# Mutations at the interface of a minibinder and a bacterial DinB family protein

A loop tryptophan, lying against a methionine and two phenylalanines of the starting binder, distinguished this site on the target, a bacterial DinB family protein. The starting binder was an 81-residue minibinder. All complexes were modelled, and the binding outcomes drawn from them are predictions rather than measurements.

Target sequence: MAATSKDELLAVTHKEFEKLQQALEKVEADFAVAKDADDTSIKDIVGHRTNWIHLFLGWYEDGRAGKEVFFPAKGYKWNDLKQYNATIRAQQSDLGWSDARSALQTAHDDLVDFITGKSDADLYGGPMEGANNDWTPGRWAEAAGPSHFRSAAKYIRARLRAQTTPTADRNA

Starting binder sequence: GELSLEEMKEILQQGMPPSAFSFLDPFDEDFTEQFLEFLRQNAPGVYDEFRPLSPEEQRRRLKRLHALIMFGDPSAADFFQ

Backbone model:
């Protein structure tokens, strides 16, 4: 169930980020950049999570300012998301593994600062301004942050399990 | 499946605003169960489109239906990966 209060949102954000950090600590730098079958690496997944937090903070800020909010981003509709994510991966290609992890930490800290600076009413009192649905700012923050941390940790654990599996069936 | 995602959305929206679906979180492990139970109770004709599908196919299509309802585009489901 999604969080319904500021305290619940902070708790789930910390919990899921801690789980993600524990998974990331097991990832060696050369493995972090190895692509899976969908041309995606652990570093790419980390970079996407960093970017989604920044997008959410921007959506909220633009909506509060009375500006048009573009989902997922200016120049992209939801059906362009694969192209958008490829653009983000290209923009992040110069970051090493350590820098990508530091950027994720900074994005997490920015999200926590955002949540801390809001009231329950700000987060859960009504729909986020500029969005075309009834999701509250707290619900969007949960999706961009802790929910993405949980799915990223799951992905990383699956990659680590595959790393330890004999590779006889993969020598194509 | 006889119903397209657009037809399912139209049926659901005849009696329920998009806000009725705001409790669903497509990241949750029990998203499929929660959405199926909601459909079983409130729109059994839509529920029947999912009932015979595998759990993986149920989750994939329910994410797309949710995205269509909440964001106007089933492709928004890719945000929830």
């Amino acid at each position: 169930m999604a969080a319904t209060s500021k305290d619940e949102l902070l708790a789930v954000t910390h919990k899921e980020f801690e789980k993600l950090q524990q998974a990331l600590e097991k990832v060696e730098a050369d493995f972090a950049v190895a692509k899976d079958a969908d041309d995606t690496s652990i570093k790419d997944i980390v970079g996407h999570r960093t970017n989604w937090i920044h997008l959410f903070l921007g959506w909220y800020e633009d909506g509060r300012a009375g500006k048009e909010v573009f989902f997922p981003a200016k120049g992209y509709k939801w059906n362009d998301l694969k192209q958008y994510n490829a653009t983000i991966r290209a923009q992040q290609s110069d970051l090493g593994w350590s820098d990508a992890r530091s950027a994720l930490q900074t994005a997490h800290d920015d999200l926590v600062d955002f949540i801390t600076g809001k009231s329950d009413a700000d987060l859960y009192g009504g729909p986020m301004e500029g969005a075309n649905n009834d999701w509250t700012p707290g619900r969007w923050a949960e999706a961009a942050g802790p929910s993405h941390f949980r799915s990223a940790a799951k992905y990383i654990r699956a990659r680590l399990r595959a790393q330890t599996t004999p590779t006889a069936d993969r020598n194509a | 499946g006889e119903l397209s995602l657009e037809e399912m959305k139209e049926i659901l929206q005849q009696g329920m605003p998009p806000s009725a679906f705001s409790f669903l979180d497509p990241f949750d492990e029990d998203f499929t169960e929660q959405f199926l139970e909601f459909l079983r109770q409130n729109a059994p004709g839509v529920y029947d489109e999912f009932r015979p599908l595998s759990p993986e196919e149920q989750r994939r299509r329910l994410k797309r239906l949710h995205a269509l309802i909440m964001f106007g585009d089933p492709s928004a489901a890719d945000f929830f990966q």

That tryptophan, Trp135, belonged to an aromatic group that included target Trp52, Trp78, Trp140 and His148. The site also carried the positive charges of Arg49, Arg139 and Arg150. Each round mutated the best binder so far, called the parent, and was judged against it.

## Round 1: Asp25Leu and Phe71Leu

Leucine replaced both binder Asp25, a loop residue near the like charge of target Glu142, and helical Phe71, which lay against target Trp135 and Trp140. The pair was predicted to be severely damaging. No reliable complex emerged, so neither mutation could be singled out, although lost aromatic packing may have contributed.

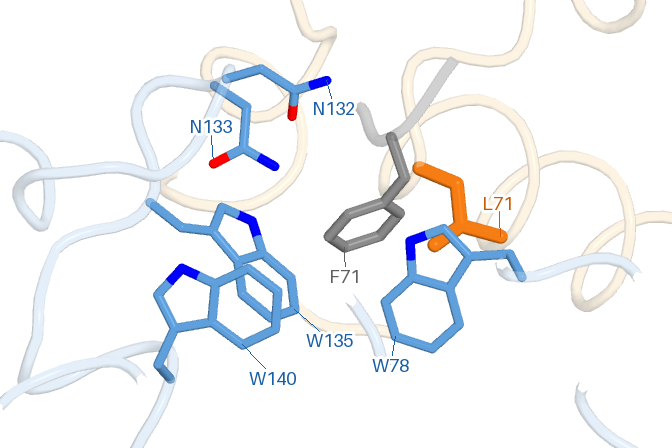
Phe71Leu overlaid on the parent's pose near target Trp78, Trp135 and Trp140, with the old side chain gray, the new one orange and target residues blue. These views use one predicted model apiece and draw its polar contacts as dashes; some don't hold up in repeat predictions, and the text doesn't count them.

## Round 2: Pro18Arg and Ser75Gly

Both mutations fell in binder helices, where Pro18 had no consistent target contact and Ser75 rested on target Asn79. The modelled interface improved, and this variant became the parent.

Arg18 hydrogen-bonded to the backbone of target Asn132 and lay along Asn133, while Gly75 only grazed the target. Binder Asp73 gained a hydrogen bond to the backbone of target Asn79, and binder Met70 lost its backbone bond to Asn133. Either arginine's reach or the room left by glycine could explain the gain.

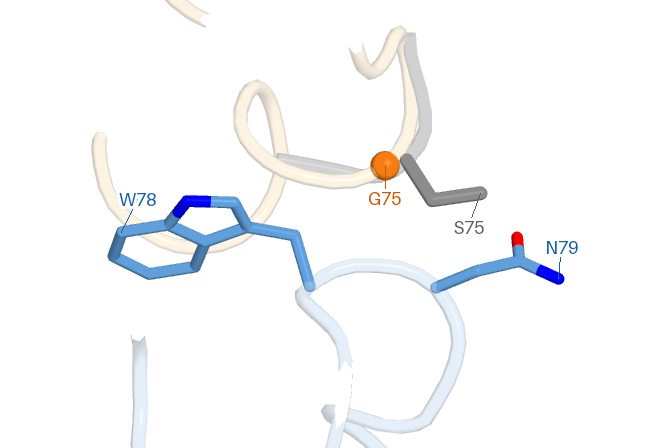
Ser75Gly beside target Trp78 and Asn79.

## Round 3: Arg18Glu and Phe80Gln

Binder Arg18, which engaged target Asn132 and Asn133, was reversed in charge, and helical Phe80, which touched target Trp135, became polar. A large predicted loss followed, with no dependable placement of the binder. Glutamate may have been repelled by nearby target Asp134, or glutamine may have covered the tryptophan poorly.

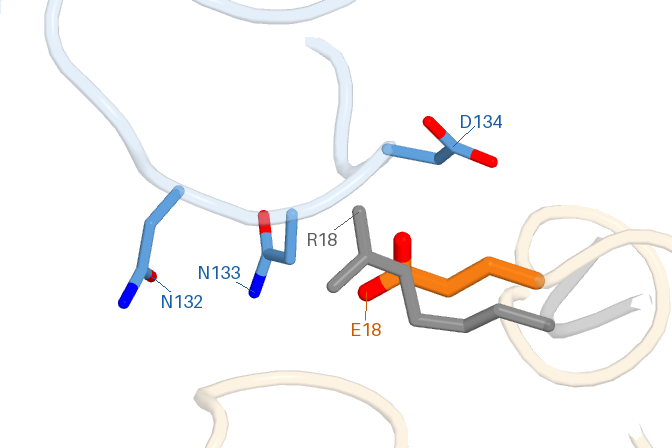
Arg18Glu with target Asn132, Asn133 and Asp134.

## Round 4: Phe27Val

Phe27 extended from a binder loop onto the target helix bearing Ala143, Ser147 and His148. Its mutation to valine was predicted to weaken binding greatly. Val27 reached only Ser147, and binder Gln81 lost its backbone hydrogen bond to target Ser151. Contacts gained elsewhere did not compensate, suggesting that this surface needed a side chain large enough to span it.

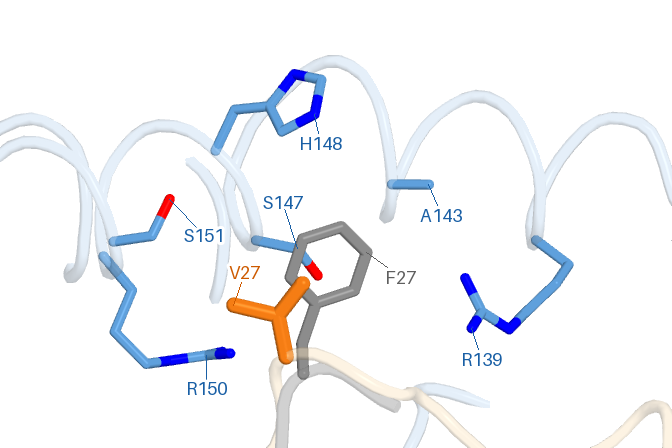
Phe27Val among target Ala143, Ser147 and His148.

## Round 5: Asp25Pro and Asp73Ala

Two binder loop aspartates were replaced. In this parent, Asp25 formed a salt bridge with target Arg139, while Asp73 leaned on target Trp78 and bonded to the Asn79 backbone. The modelled interface deteriorated sharply, leaving the binder's position uncertain. Alanine cannot make a side-chain hydrogen bond and proline restricts the backbone, so either might have been responsible.

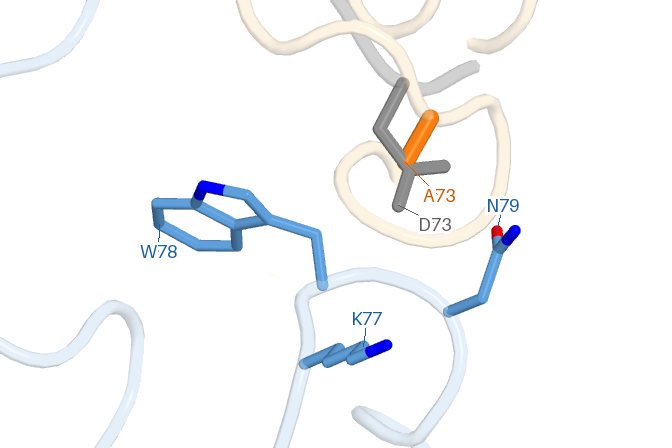
Asp73Ala next to target Lys77, Trp78 and Asn79.

## Round 6: Asp25Asn

Binder Asp25, still paired with target Arg139, was changed to its neutral amide. This mutation was predicted to be advantageous and was carried forward.

Asn25 made only glancing contact with Arg139, but the backbones of binder Ser22 and Leu24 now hydrogen-bonded to that arginine, and Met70 regained its bond to target Asn133. Binder Asp28 lost its bond to target Met1, and Phe71 its contact with Asn133. Removing a negative charge near target Glu142 may have let the loop settle in a way that outweighed the salt bridge.

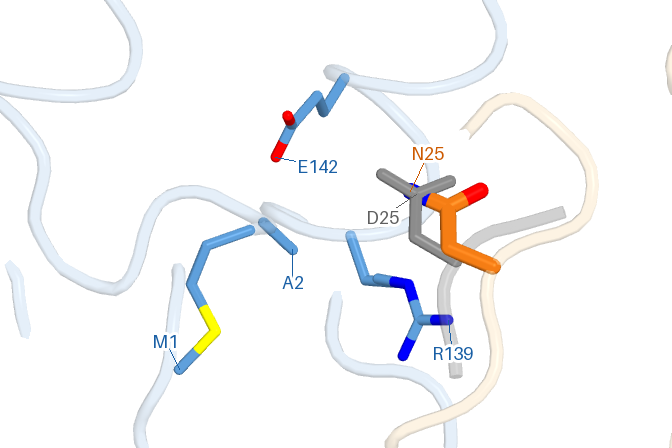
Asp25Asn near target Arg139 and Glu142.

## Round 7: Phe79Leu

Phe79, in the binder's C-terminal helix, nestled among target Trp52, Trp78, Trp135, Trp140, Ala143 and His148, with its backbone bonded to His148. Substituting leucine brought a large predicted loss, and no credible complex was obtained. Hydrophobicity alone appeared insufficient, probably because leucine lacks the broad, flat face that suits an aromatic pocket.

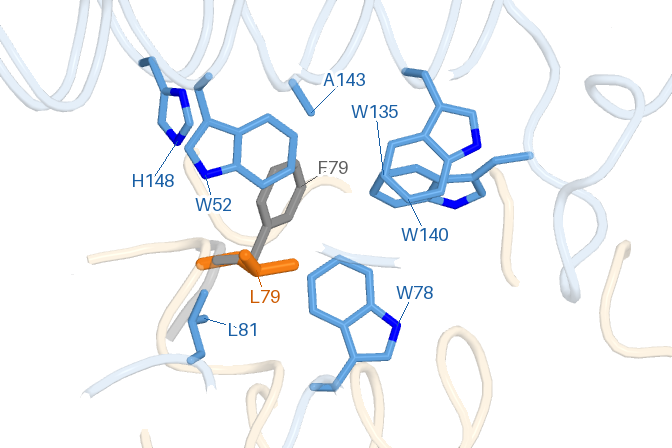
Phe79Leu with target Trp52, Trp78, Trp135, Trp140 and His148.

## Round 8: Phe79Val

The same binder ring, enclosed by the target's tryptophans, was exchanged for valine. Binding was predicted to weaken drastically, and the binder could not be placed with confidence. Valine would presumably leave more of the pocket empty than leucine, and its branching is also less suited to a helix.

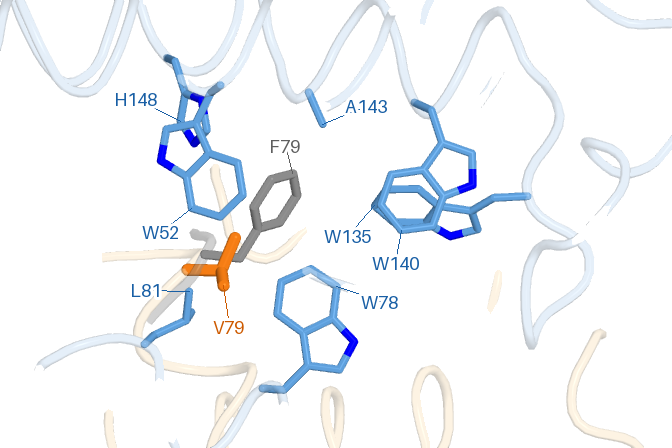
Phe79Val superimposed on the parent's pose among target Trp52, Trp78, Trp135, Trp140 and His148.

## Round 9: Arg18Gly and Phe27Tyr

This round removed the binder Arg18 side chain from target Asn132 and Asn133 and added a hydroxyl to Phe27, which covered target Ala143, Ser147 and His148. Together the mutations were predicted to be highly damaging. Without a trustworthy complex, the lost arginine contacts, a helix loosened by glycine and a crowded hydroxyl all remained possible causes.

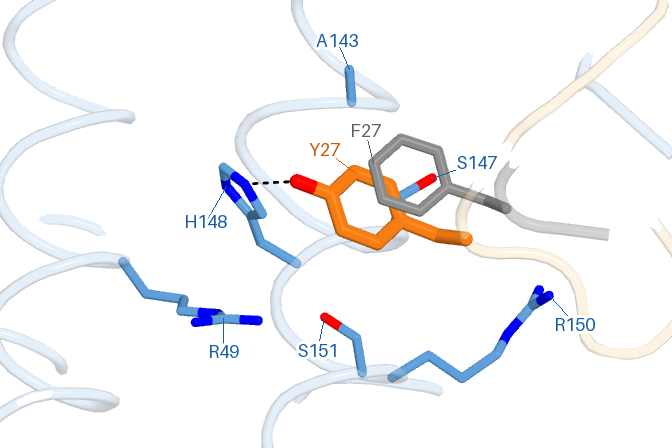
Phe27Tyr with target Arg49, Ala143, Ser147, His148 and Ser151.

## Round 10: Asn25Met and Phe27Tyr

Tyrosine again replaced binder Phe27 on the target helix, while methionine replaced Asn25 at the edge of target Arg139. The modelled interface deteriorated severely, and no well-defined arrangement remained. The recurrence of Phe27Tyr hinted that its hydroxyl fitted poorly, but that mutation was never tested alone.

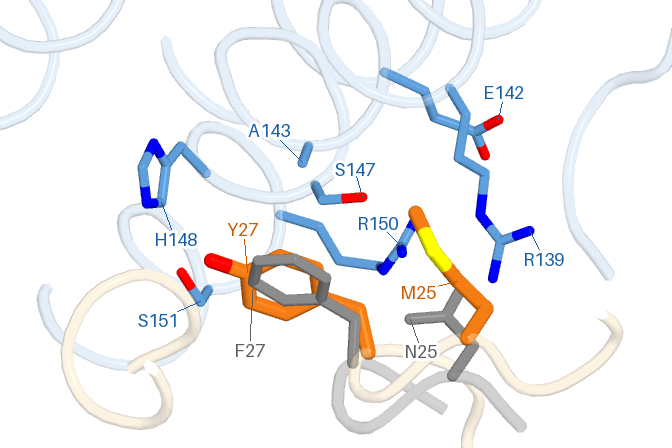
Phe27Tyr and Asn25Met alongside target Arg139, Glu142, Ala143, Ser147 and His148.

## Round 11: His66Tyr

His66 sat in the same binder helix as Phe71 and made no lasting contact with the target. Tyrosine here was predicted to strengthen binding, and the variant became the parent.

Tyr66 lay against target Trp135 and hydrogen-bonded to both Trp135 and Arg139, while binder Asp28 recovered its bond to the backbone of target Met1. The longer side chain probably closed a gap that histidine could not, supplying an aromatic surface and a polar tip together.

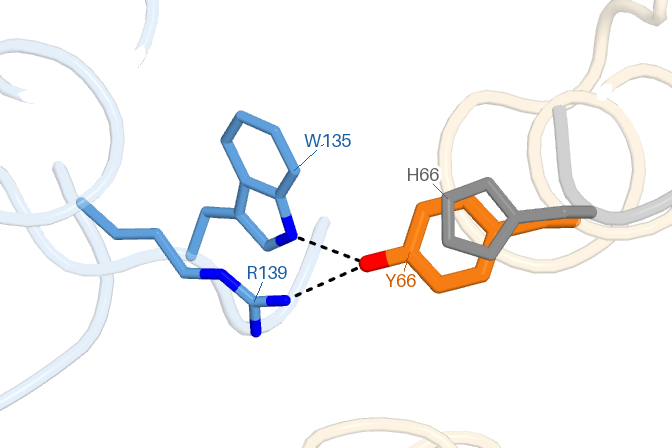
His66Tyr beside target Trp135 and Arg139.

## Round 12: Phe71His

Binder Phe71, which now touched target Trp78, Trp135 and Trp140, was mutated to histidine. The result was a predicted loss. His71 retained Trp135 and Trp140 but not Trp78. Hydrogen bonds from binder Ser22 and Tyr66 to target Arg139, and from Met70 to Asn133, disappeared, although binder Arg18 gained a salt bridge with Asp134. The smaller, more polar ring likely filled this space less well.

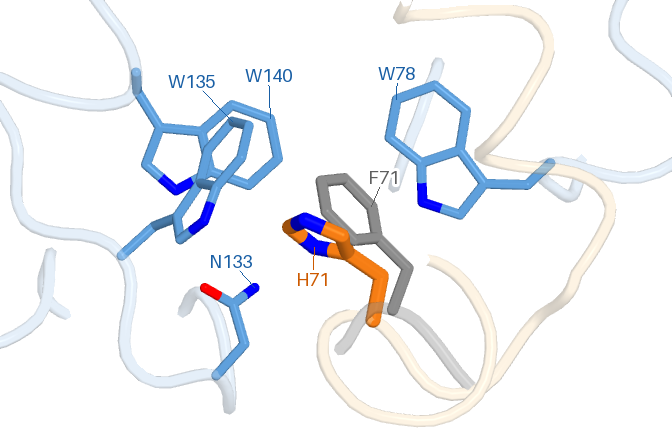
Phe71His with target Trp78, Asn133, Trp135 and Trp140.

## Round 13: Asp73Asn and Phe79Thr

Binder Asp73, in contact with target Trp78 and Asn79, was neutralized, and Phe79 in the aromatic pocket became threonine. The combination was predicted to weaken binding greatly and gave no reliable pose. A small polar residue at position 79 was the likelier cause, given rounds 7 and 8, though the effect of Asp73Asn was not isolated.

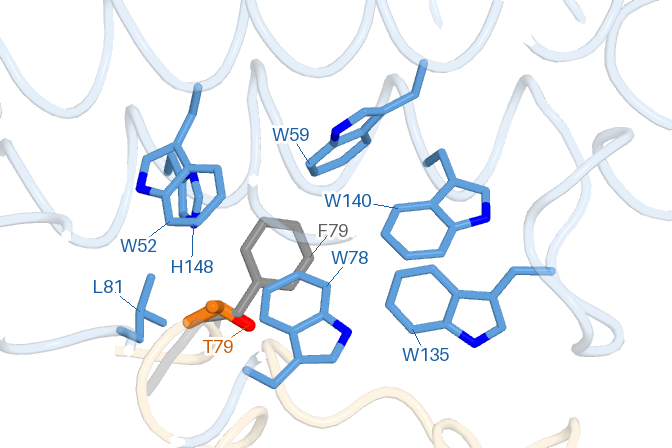
Phe79Thr laid over the parent's pose among target Trp52, Trp78, Trp135, Trp140 and His148.

## Round 14: Glu29Asp

Glu29, a binder loop residue salt-bridged to target Arg150, was shortened by one carbon. The mutation was predicted to be tolerated, with no clear change, and the parent was retained. Asp29 paired with both Arg150 and target Lys154, while binder Ser22 lost its backbone bond to Arg139. Either acid appeared to suit this positively charged patch.

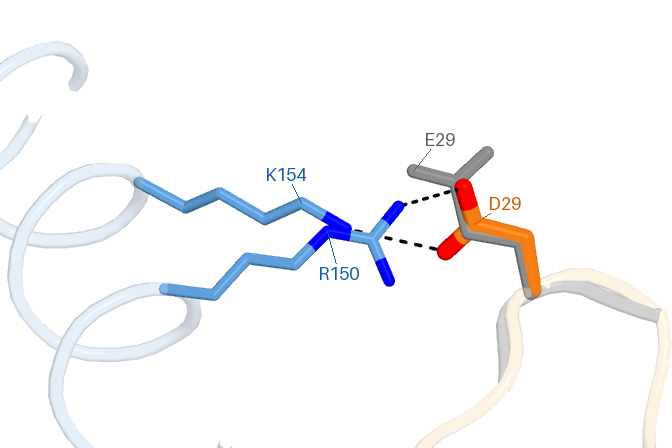
Glu29Asp near target Arg150 and Lys154.

## Round 15: Phe71Trp

Tryptophan took the place of binder Phe71 against target Trp78, Trp135 and Trp140. The predicted loss was large. Trp71 kept those neighbours and added target Asn133, but the backbone bonds from binder Ser22 and Met70 were lost, and binder Phe79 no longer touched Trp135. The bulkier ring may have displaced its surroundings. Together with the histidine result, this suggested a space closely matched to phenylalanine.

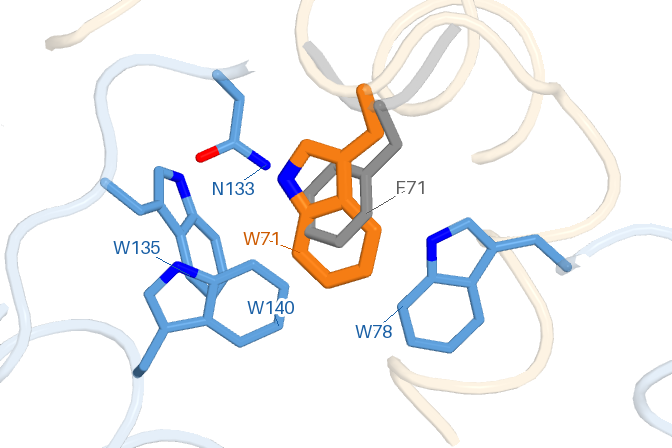
Phe71Trp among target Trp78, Asn133, Trp135 and Trp140.

## Round 16: Asp78Phe

Asp78, in the binder's C-terminal helix, rested on target Leu81 and was changed to phenylalanine. Predicted binding was essentially unchanged, so the mutation was not kept. Phe78 touched both Leu81 and target Lys82, and binder Glu29 gained a salt bridge with Lys154. These added contacts did not explain the neutral result.

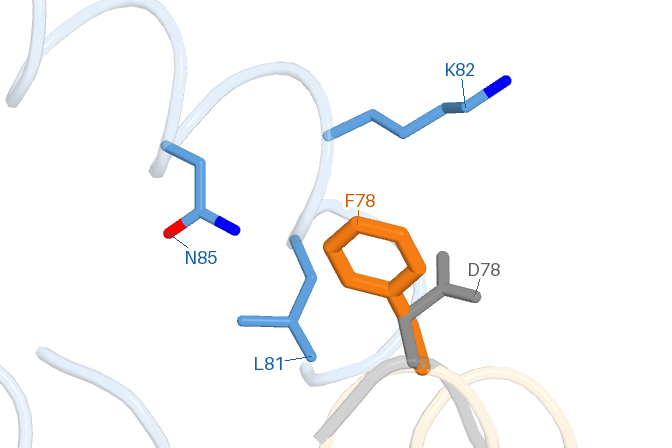
Asp78Phe beside target Leu81, Lys82 and Asn85.

## The resulting design and the target's preferences

The best design came from round 11 and carried Pro18Arg, Asp25Asn, His66Tyr and Ser75Gly. Its interface was modelled with confidence and represented a large predicted gain over the start.

Final binder sequence: GELSLEEMKEILQQGMPRSAFSFLNPFDEDFTEQFLEFLRQNAPGVYDEFRPLSPEEQRRRLKRLYALIMFGDPGAADFFQ

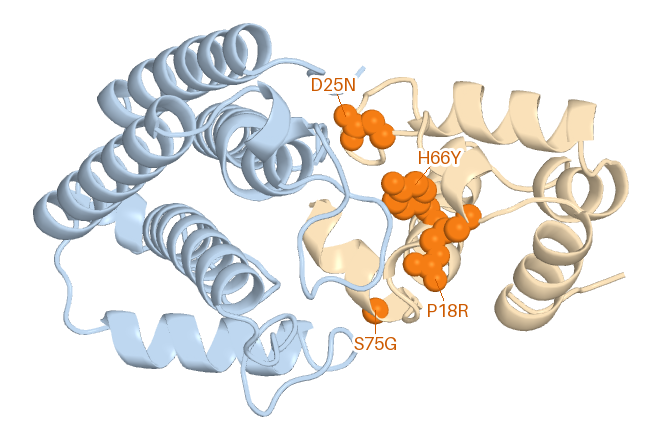
The whole final complex, with the target pale blue, the binder pale orange and side chains that differ from the start as orange spheres.

The predictions favored an interface built on three binder phenylalanines: Phe79 in the tryptophan-lined pocket, Phe71 against target Trp78, Trp135 and Trp140, and Phe27 across target Ala143, Ser147 and His148. Around this core, they favored tyrosine at binder position 66, linking target Trp135 and Arg139, and neutral asparagine at position 25, with the neighbouring backbone bonded to Arg139. Arg18 and Gly75 were favored as a pair. Position 29 accepted either acid opposite target Arg150, and position 78 accepted aspartate or phenylalanine.

The predictions argued against smaller aliphatic side chains at binder positions 27 and 79, and against a more polar or bulkier ring at 71. Tyrosine at 27, nonpolar residues at 25 and replacements of Arg18, Asp73 or Phe80 also warranted caution, although their predicted losses came only in paired mutations. Overall, the models favored preserving the fit of the aromatic core while adding hydrogen bonds around it.